A leucine follows a pair of glycines in a loop of this adenylate kinase, offering a hydrophobic handhold in a site otherwise rich in charged and polar side chains. The protein comes from an unclassified Candidatus Omnitrophota bacterium, and the design set against it is an 86-residue minibinder.

Target sequence: MNIILLGPPGAGKGTQSKQLAKSLNLPHISTGDILRENVKLDTELGRKAKDYMNKGGLVPDELVTKMLNSRLGLPDTKKGFILDGYPRNISQAKTLDSILSQRNIKIDTVIYLDSSDGVIIQRLSGRLVCRSCNMLFHKINMPPKKTMVCDACGGQLYQRDDDKEETIKNRLIVYKNEVSSLLDYYKNKGSLLKVSADGQANDVLKEIIELVKGLNDPSKV

Starting binder sequence: MKKVITISFRTVKANYEGKERYFLVFQDDKDNIVAKEVKTEEELEEKLEEVRKELLKKAEKVFKGTELEEELEKSLENGEVTIVEQ

This is the structural model for those sequences.
């Protein structure tokens, strides 16, 4: 089962993709983690990346794309994978389809986490992050026991600069402008499922799992 | 120890509330997004080209007209690179 998760900022995509991967016993694959992994494991592509990183501090996108192709060829992906953060546009979606086609595999479903603008603004504008341990809080939905103090480690809480309301609105305008063509691409291929992400994270995860398991059940229409 | 940040950068023309709005967008590998609005499409293209030139200049002495330079130039045209911060 080969799955892509898509979603706007504040929809919980990173959390949902990791939890879904754990529930389905599939690898969670992200392009950022792939680069770090290849460097750590001293792969041929990782050694090439080290050269770029040490000399100029820039790594070409083609190298990261080659790493993705290599990652999808590993044995742990034979039962499927959860792909997070890629593709982000039509060009990347077509590149991914080319990689998968060469391996005689396809994306089985693309799950779009559909959150309303109001919910996203409320979630992000009220979000608090611990400077020390990165634990997440929310001014209203999950407040700390003591104002601006982390419950877990006692560290200082802060609001990220990109979580201020005006900045959030710009992020949403950009995201929605770009994602519509990507969603149409996967809708036209018949692989797109939209899931409301306005509810509680555990309820959203349960719905995703039920939808994915329903795709594998031939008794359901 | 240096930090490794994967950044995409791109231009976005969006229609919002009946107006075309222009954004230079930076996005890291953890989906942090910075969308900087500019007033015109011409300014957007100028700022994009400034970003490309600054990044290429940073790497130019290292790659000296090699196939590696061409790969980097292609990535900068596509708007995706990894930046290693000091």
């Amino acid at each position: 089962m080969n799955i892509i998760l898509l979603g706007p900022p504040g929809a919980g995509k990173g959390t949902q993709s990791k939890q879904l991967a754990k529930s389905l016993n599939l690898p969670h694959i992200s392009t950022g983690d792939i680069l770090r992994e290849n460097v750590k494991l001293d792969t041929e592509l990782g050694r090439k990346a080290k050269d770029y990183m040490n000399k100029g501090g820039l790594v070409p996108d083609e190298l990261v794309t080659k790493m993705l192709n290599s990652r999808l060829g590993l044995p742990d992906t034979k039962k499927g994978f959860i792909l997070d953060g890629y593709p982000r546009n039509i060009s990347q979606a077509k590149t991914l389809d080319s990689i998968l086609s060469q391996r005689n595999i396809k994306i089985d479903t693309v799950i779009y986490l559909d959150s309303s603008d109001g919910v996203i603004i409320q979630r992000l504008s009220g979000r608090l992050v611990c400077r020390s341990c990165n634990m997440l809080f929310h001014k209203i939905n999950m407040p700390p026991k003591k104002t601006m103090v982390c419950d877990a480690c006692g560290g200082q809480l802060y609001q990220r600069d990109d979580d201020k309301e005006e900045t959030i609105k710009n992020r949403l305008i950009v995201y929605k402008n770009e994602v519509s063509s990507l969603l149409d691409y996967y809708k036209n291929k018949g692989s797109l499922l939209k899931v409301s992400a306005d509810g509680q994270a555990n309820d959203v995860l349960k719905e995703i799992i039920e939808l994915v398991k329903g795709l594998n059940d031939p008794s359901k229409v | 120890m240096k930090k490794v940040i994967t950044i995409s950068f791109r231009t976005v023309k969006a229609n919002y509330e009946g107006k075309e709005r222009y954004f230079l967008v930076f996005q890291d590998d953890k989906d942090n997004i910075v969308a900087k609005e500019v007033k015109t499409e011409e300014e957007l293209e100028e700022k994009l080209e400034e970003v490309r030139k600054e990044l290429l200049k940073k790497a130019e002495k290292v790659f000296k007209g090699t196939e590696l330079e061409e790969e980097l130039e292609k990535s900068l045209e596509n708007g995706e690179v990894t930046i290693v911060e000091q």

Every structure here is predicted, and every verdict on binding is computed from those models rather than measured. Each candidate is made from the baseline, the best design so far, and compared with it. The first baseline is the starting binder, which cannot be placed on the target with confidence.

We begin with A59L in the binder's second helix, where the alanine has no reliable contacts to describe. With this swap, the binder is predicted to grip the target about the same. The leucine rests against target Leu58, but that contact apparently adds too little, and the baseline keeps its alanine.

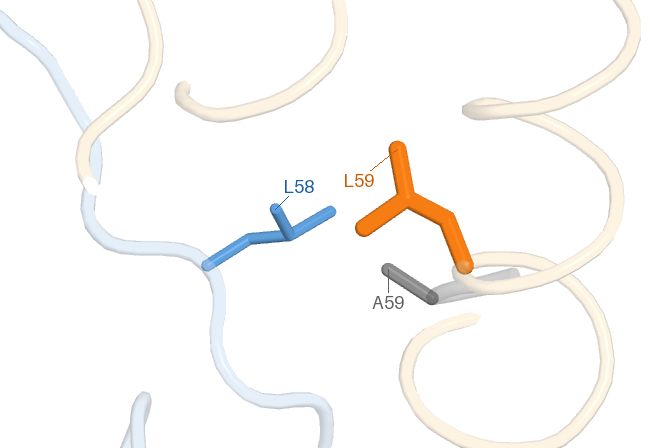
A59L beside target Leu58, with the old side chain in gray, the new one in orange and the target in blue. Here and below, any dashes link polar atoms that lie close in one sampled model; the description keeps to bonds found in a majority of the models.

The next candidate combines R10K in the first strand with L68K and L72K in the third helix, again at positions without known partners. For these swaps, predicted binding to the target is lower. The binder still has no settled position, so contacts cannot explain the drop or single out one swap. All three are discarded.

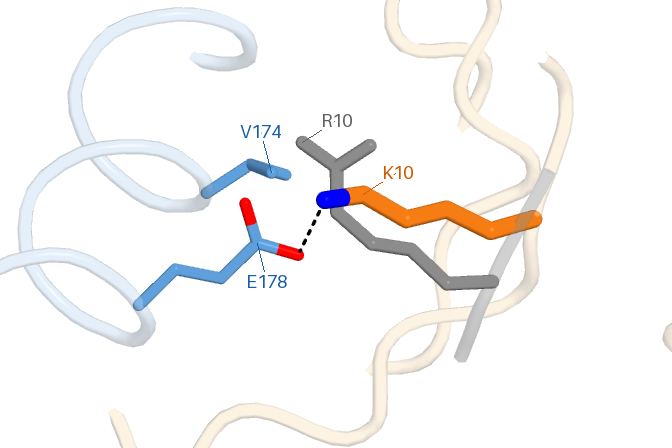
R10K with target Val174 and Glu178.

In the first strand of the still unplaced binder, Thr6 becomes methionine. T6M: a better binder, by prediction. Met6 nestles among target Thr31, Gly32, Leu35 and Val64. A long, flexible, nonpolar side chain probably fills this patch as a short, polar threonine cannot. This becomes the baseline.

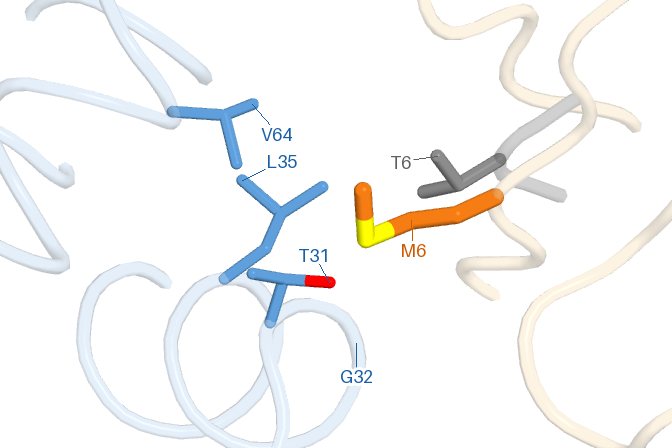
T6M among target Thr31, Gly32, Leu35 and Val64.

K2E reverses a charge near the binder's amino terminus, where the lysine has no consistent partner. With K2E, the modelled association with the target seems to hold. The glutamate finds no partner either, which likely explains the indifference, and the swap is not kept.

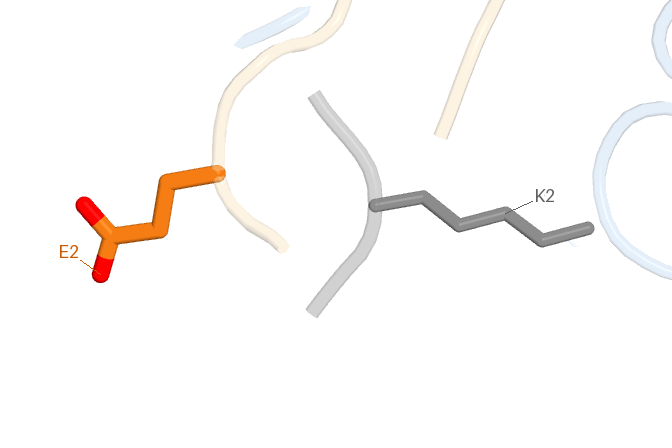
K2E, with the old binder laid onto the new pose and no target residue near enough to draw.

K13R alters a first-strand lysine whose backbone hydrogen-bonds to target Asn177. Within the binder, this change does not alter predicted affinity. The bond survives, as one expects of a backbone interaction. Elsewhere, binder Lys58 gains a hydrogen bond to the backbone of target Gly56, while binder Arg10 moves away from target Arg88 and binder Ile83 leaves target Leu58. The baseline stands.

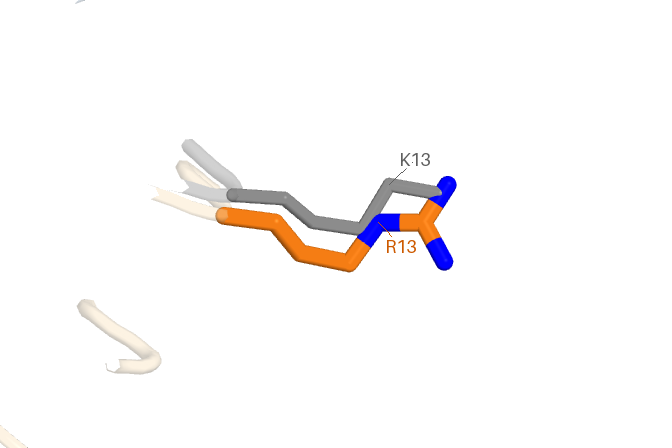
K13R, with no target residue close enough to show.

V62M lengthens a second-helix residue that leans on target Lys55. With it, the binder is expected to grip about as well as before. Methionine meets the same lysine, while binder Val4 loses touch with target Met53. The extra length seems to reach nothing new, and valine stays.

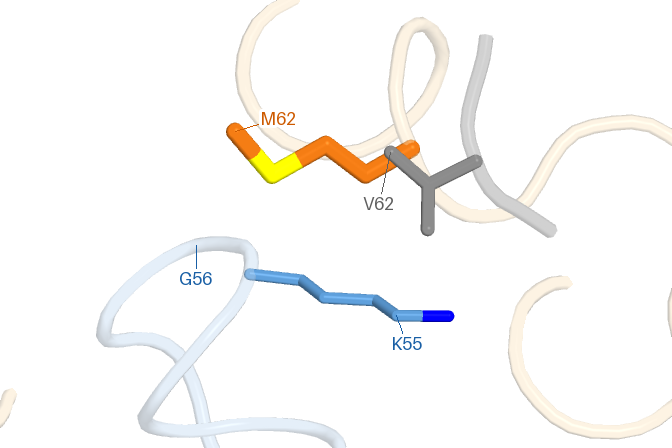
V62M next to target Lys55 and Gly56.

I83V trims a fourth-strand residue lying against target Leu58. For I83V, computed binding is steady. Valine still reaches the leucine, so isoleucine's extra carbon looks dispensable, though the baseline retains it.

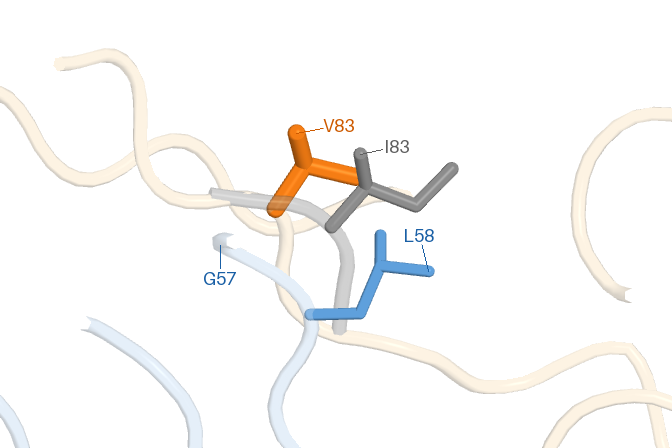
I83V alongside target Gly57 and Leu58.

In the third strand, binder Glu37, which only grazes target Asn170, is shortened to aspartate. E37D: a better binder in the model. Aspartate grazes Asn170 just as lightly, and the differences lie elsewhere. Binder Asp31 now meets target Lys13, and binder Arg10 no longer sits near the like charge of target Arg88. In exchange, binder Met6 loses target Leu35, and binder Ser8 loses its hydrogen bond to Arg88. Better placement of charges may contribute, but the local contact does not explain the gain. E37D is carried forward.

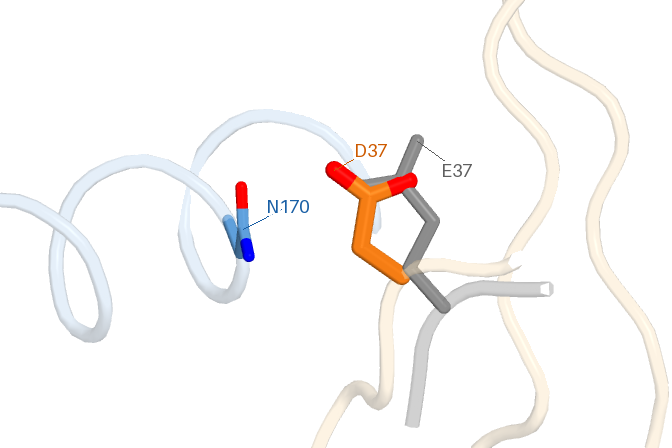
E37D near target Asn170.

F63L removes a second-helix aromatic ring that lies against target Tyr52 and Lys55. With F63L, the predicted association seems to deteriorate. Leucine keeps both neighbours, but a salt bridge between binder Glu71 and target Lys48 disappears. The broad ring may fit the tyrosine better and help position the nearby binder surface. Phe63 stays.

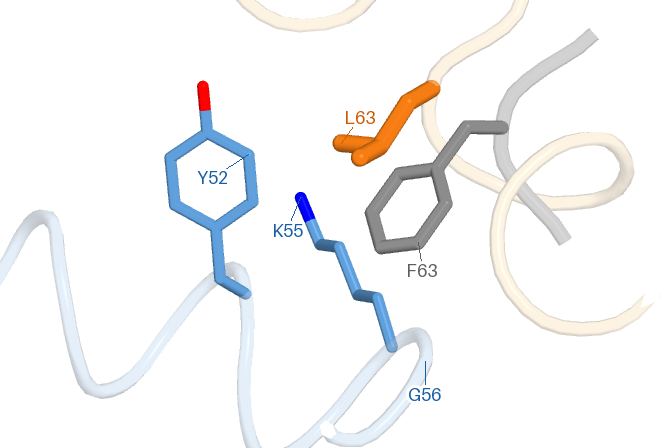
F63L with target Tyr52, Lys55 and Gly56.

L55P puts proline into the second helix, replacing a leucine that just brushes target Leu58. The change increases the binder's predicted affinity. The pose shifts, and Pro55 sits properly against Leu58. Binder Val4 picks up target Val39, binder Met6 regains target Leu35, and binder Ser8 again bonds to target Arg88. Meanwhile, binder Met1, Asp31 and Val62 let go of target Val39, Lys13 and Lys55, respectively. Proline usually disturbs a helix, but here its constrained backbone may favor a better seating. This is the new baseline.

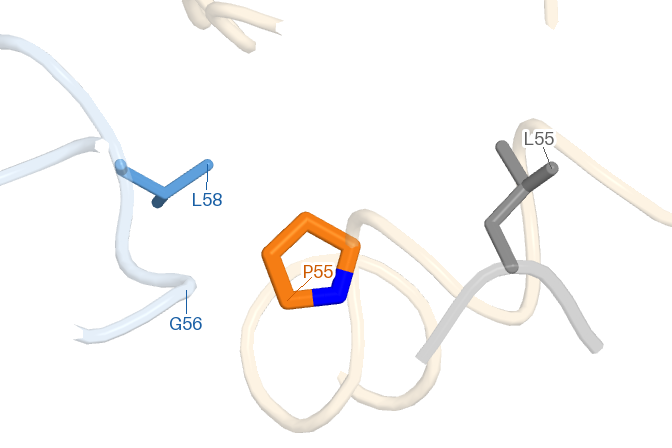
L55P by target Gly56 and Leu58, with the old binder laid onto the new pose.

P55V then exchanges that proline, resting on target Leu58, for valine. With P55V, the binder is predicted to grip the target far worse. Valine still touches Leu58, but the pose moves again. Binder Phe63 and Leu68 gain target Tyr52, and binder Val62 regains target Lys55. However, binder Val4 loses both target Val39 and its backbone hydrogen bond to target Arg36, and binder Phe9 leaves Leu58. This suggests that proline's value lies in the overall pose more than in its own contact. It is retained.

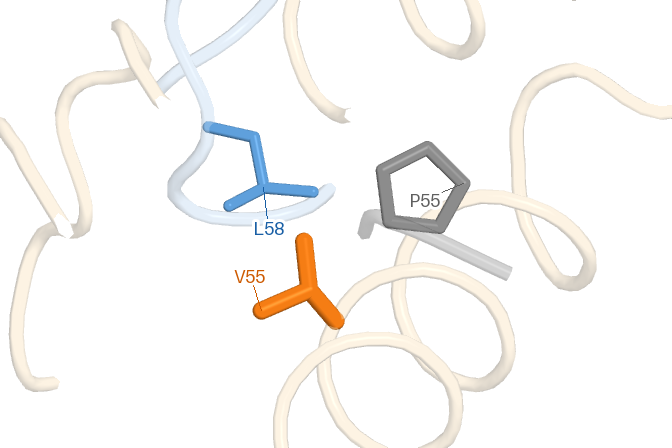
P55V against target Leu58, with the old binder overlaid on the new pose.

R10S cuts back the first-strand arginine, which lies along target Glu178 and forms a salt bridge with it, while also sitting near the positive charge of target Arg88. For R10S, modelled binding is far lower. Serine makes no lasting contact, and the pose shifts. The arginine's reach and charge pairing apparently outweigh any repulsion from Arg88, and the baseline keeps it.

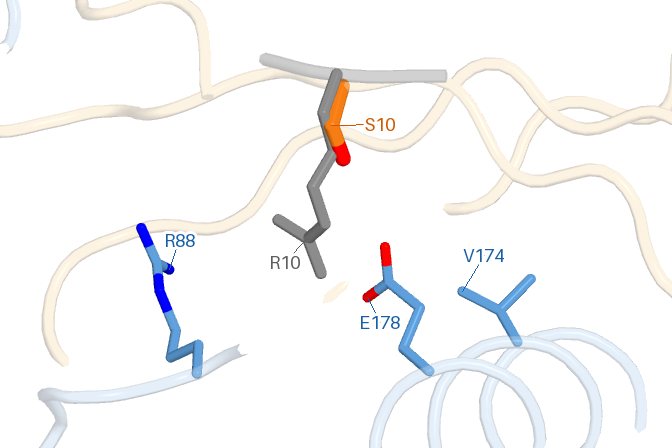
R10S with target Arg88, Val174 and Glu178.

On the fourth strand, binder Thr82 contacts target Leu35, Met53 and Val59, and the next candidate makes it phenylalanine. T82F: no change in predicted binding. The ring keeps those partners and adds target Val39, Ala49 and Lys50, while binder Asp31 forms a salt bridge with target Arg88. Yet binder Val4 loses target Leu35, and binder Leu56 loses target Gly56. Gains and losses may simply cancel, and threonine stays.

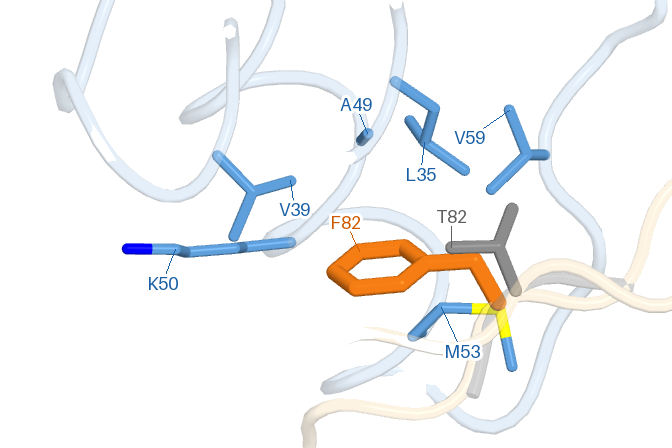
T82F among target Leu35, Val39, Ala49, Lys50, Met53 and Val59.

V4F, A35R and P55R arrive together. In the baseline, Val4 lies against target Leu35, Arg36 and Val39, with a backbone hydrogen bond to Arg36. Binder Ala35 touches target Asn170, and binder Pro55 touches target Leu58. With these swaps, the computed association seems to deteriorate sharply. The binder can no longer be placed reliably. Each swap puts a bulky side chain where a compact one met the target, so crowding is plausible, but the blame cannot be apportioned. None is kept.

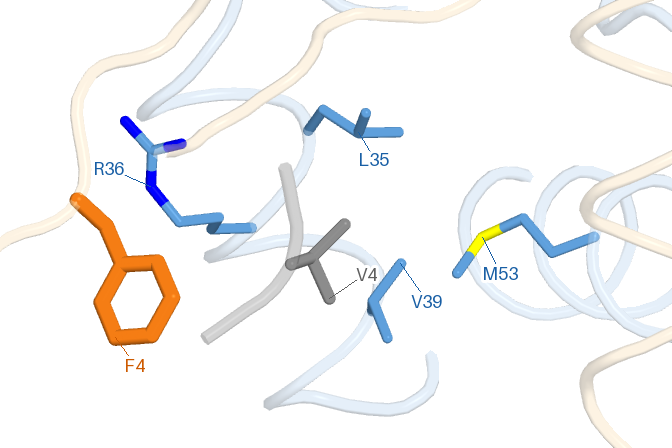
V4F with target Leu35, Arg36, Val39 and Met53, the variant laid onto the earlier design's pose.

N15Q extends a first-strand asparagine that only skims target Asn177. The change leaves the binder's expected affinity essentially unaltered. Glutamine skims the same residue, so a similar amide at the fringe of the interface presumably matters little. The baseline is unchanged.

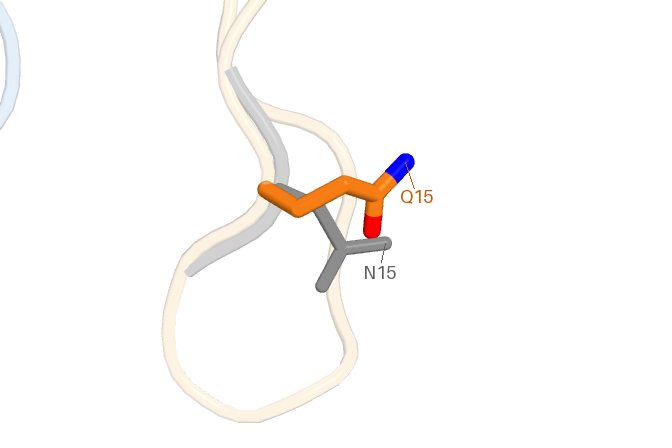
N15Q, with no target residue within drawing distance.

Another candidate joins K36I, E67K and V84S. Binder Lys36, in the third strand, has no regular partner. Binder Glu67, in a loop, lies against target Arg160 and forms a salt bridge with it, and binder Val84, in the fourth strand, touches target Asp61. With these swaps, the binder is predicted to grip the target better. Ile36 still has no partner, Lys67 touches Arg160 without the salt bridge, and Ser84 lightly brushes target Leu58 and Val59. Binder Lys30 also approaches the like charge of target Arg36, binder Met6 loses target Gly32, and binder Ser8 loses its bond to target Arg88. These contacts do not account for the improvement, and no single swap can take the credit. All three enter the baseline.

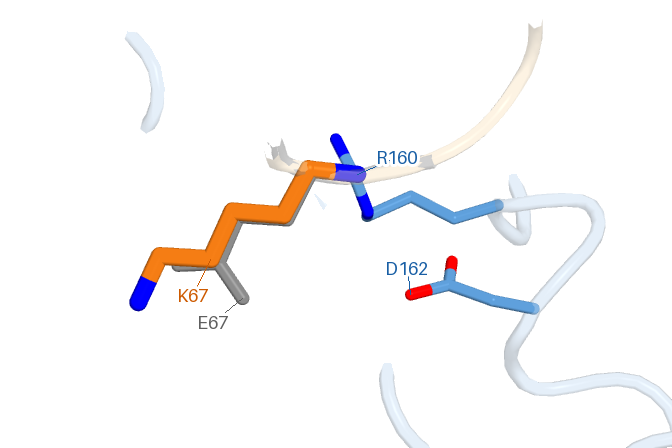
E67K beside target Arg160 and Asp162.

K13P places proline in the first strand, where binder Lys13 now makes only glancing contact with target Asn177. For K13P, predicted binding is far lower. No dependable pose remains. Since arginine was tolerated here on an earlier baseline, the likely trouble is the backbone: proline lacks an amide hydrogen and fits poorly within a regular strand. The swap is dropped.

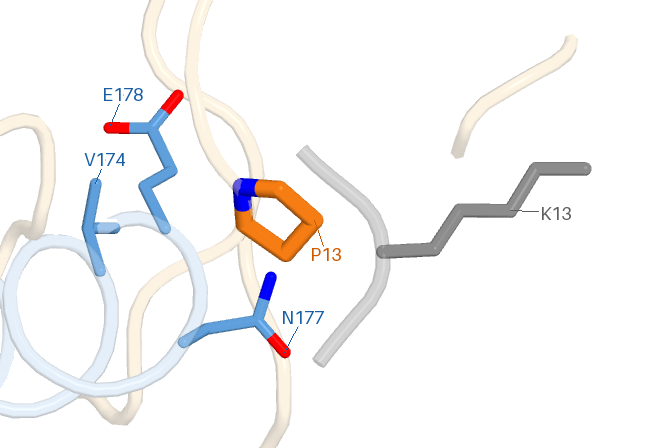
K13P near target Val174, Asn177 and Glu178, the variant laid onto the earlier design's pose.

The best design overall therefore carries T6M, K36I, E37D, L55P, E67K and V84S. It is predicted to bind far better than the start, and its interface is modelled with confidence.

Final binder sequence: MKKVIMISFRTVKANYEGKERYFLVFQDDKDNIVAIDVKTEEELEEKLEEVRKEPLKKAEKVFKGTKLEEELEKSLENGEVTISEQ

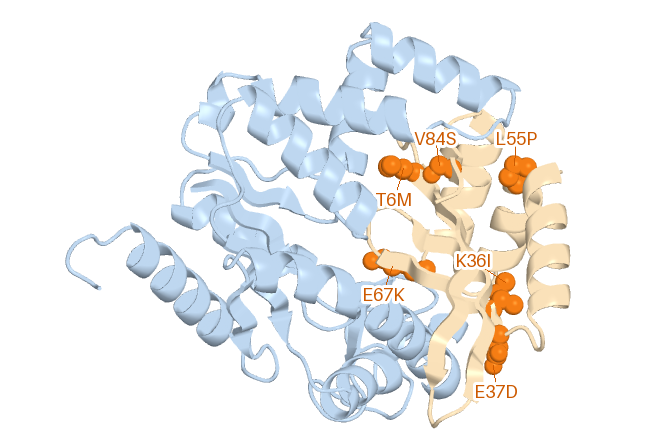
The whole final complex, with the target pale blue, the binder pale orange and the side chains that differ from the start as orange spheres.

The predictions favor a binder that covers the target's hydrophobic patches with well-fitted side chains. Binder position 6 prefers methionine to threonine, reaching target Thr31, Leu35 and Val64. Nearby, compact binder Val4 covers target Leu35, Val39 and Met53 and makes a backbone hydrogen bond to target Arg36, while threonine serves as well as phenylalanine at binder position 82. The target's loop leucine, Leu58, is surrounded by binder Phe9, Pro55 and Ile83, the last also pairing backbone to backbone with target Val59. Proline is the best residue tried at binder position 55, and phenylalanine beats leucine at 63, although that ring is not among the final contacts.

Across the site, the models favor binder Val12, Ala14, Tyr16, Phe23, Val25, Ile33 and Ala35 as a largely nonpolar face against the target helix running from Asn170 to Glu178, though most of these go untested. Binder position 10 appears to need arginine's length and positive charge to pair with target Glu178; lysine is tried only alongside other swaps. Binder Asp29 and Asp31 add salt bridges to target Arg36 and Lys13, respectively.

The same predictions argue against cutting binder Arg10 back to serine, putting proline into the strand at 13, exchanging Pro55 for valine, or enlarging positions 4, 35 and 55 together. Extra contacts alone do not reliably raise predicted affinity, so a swap is best judged by how the whole binder sits afterwards.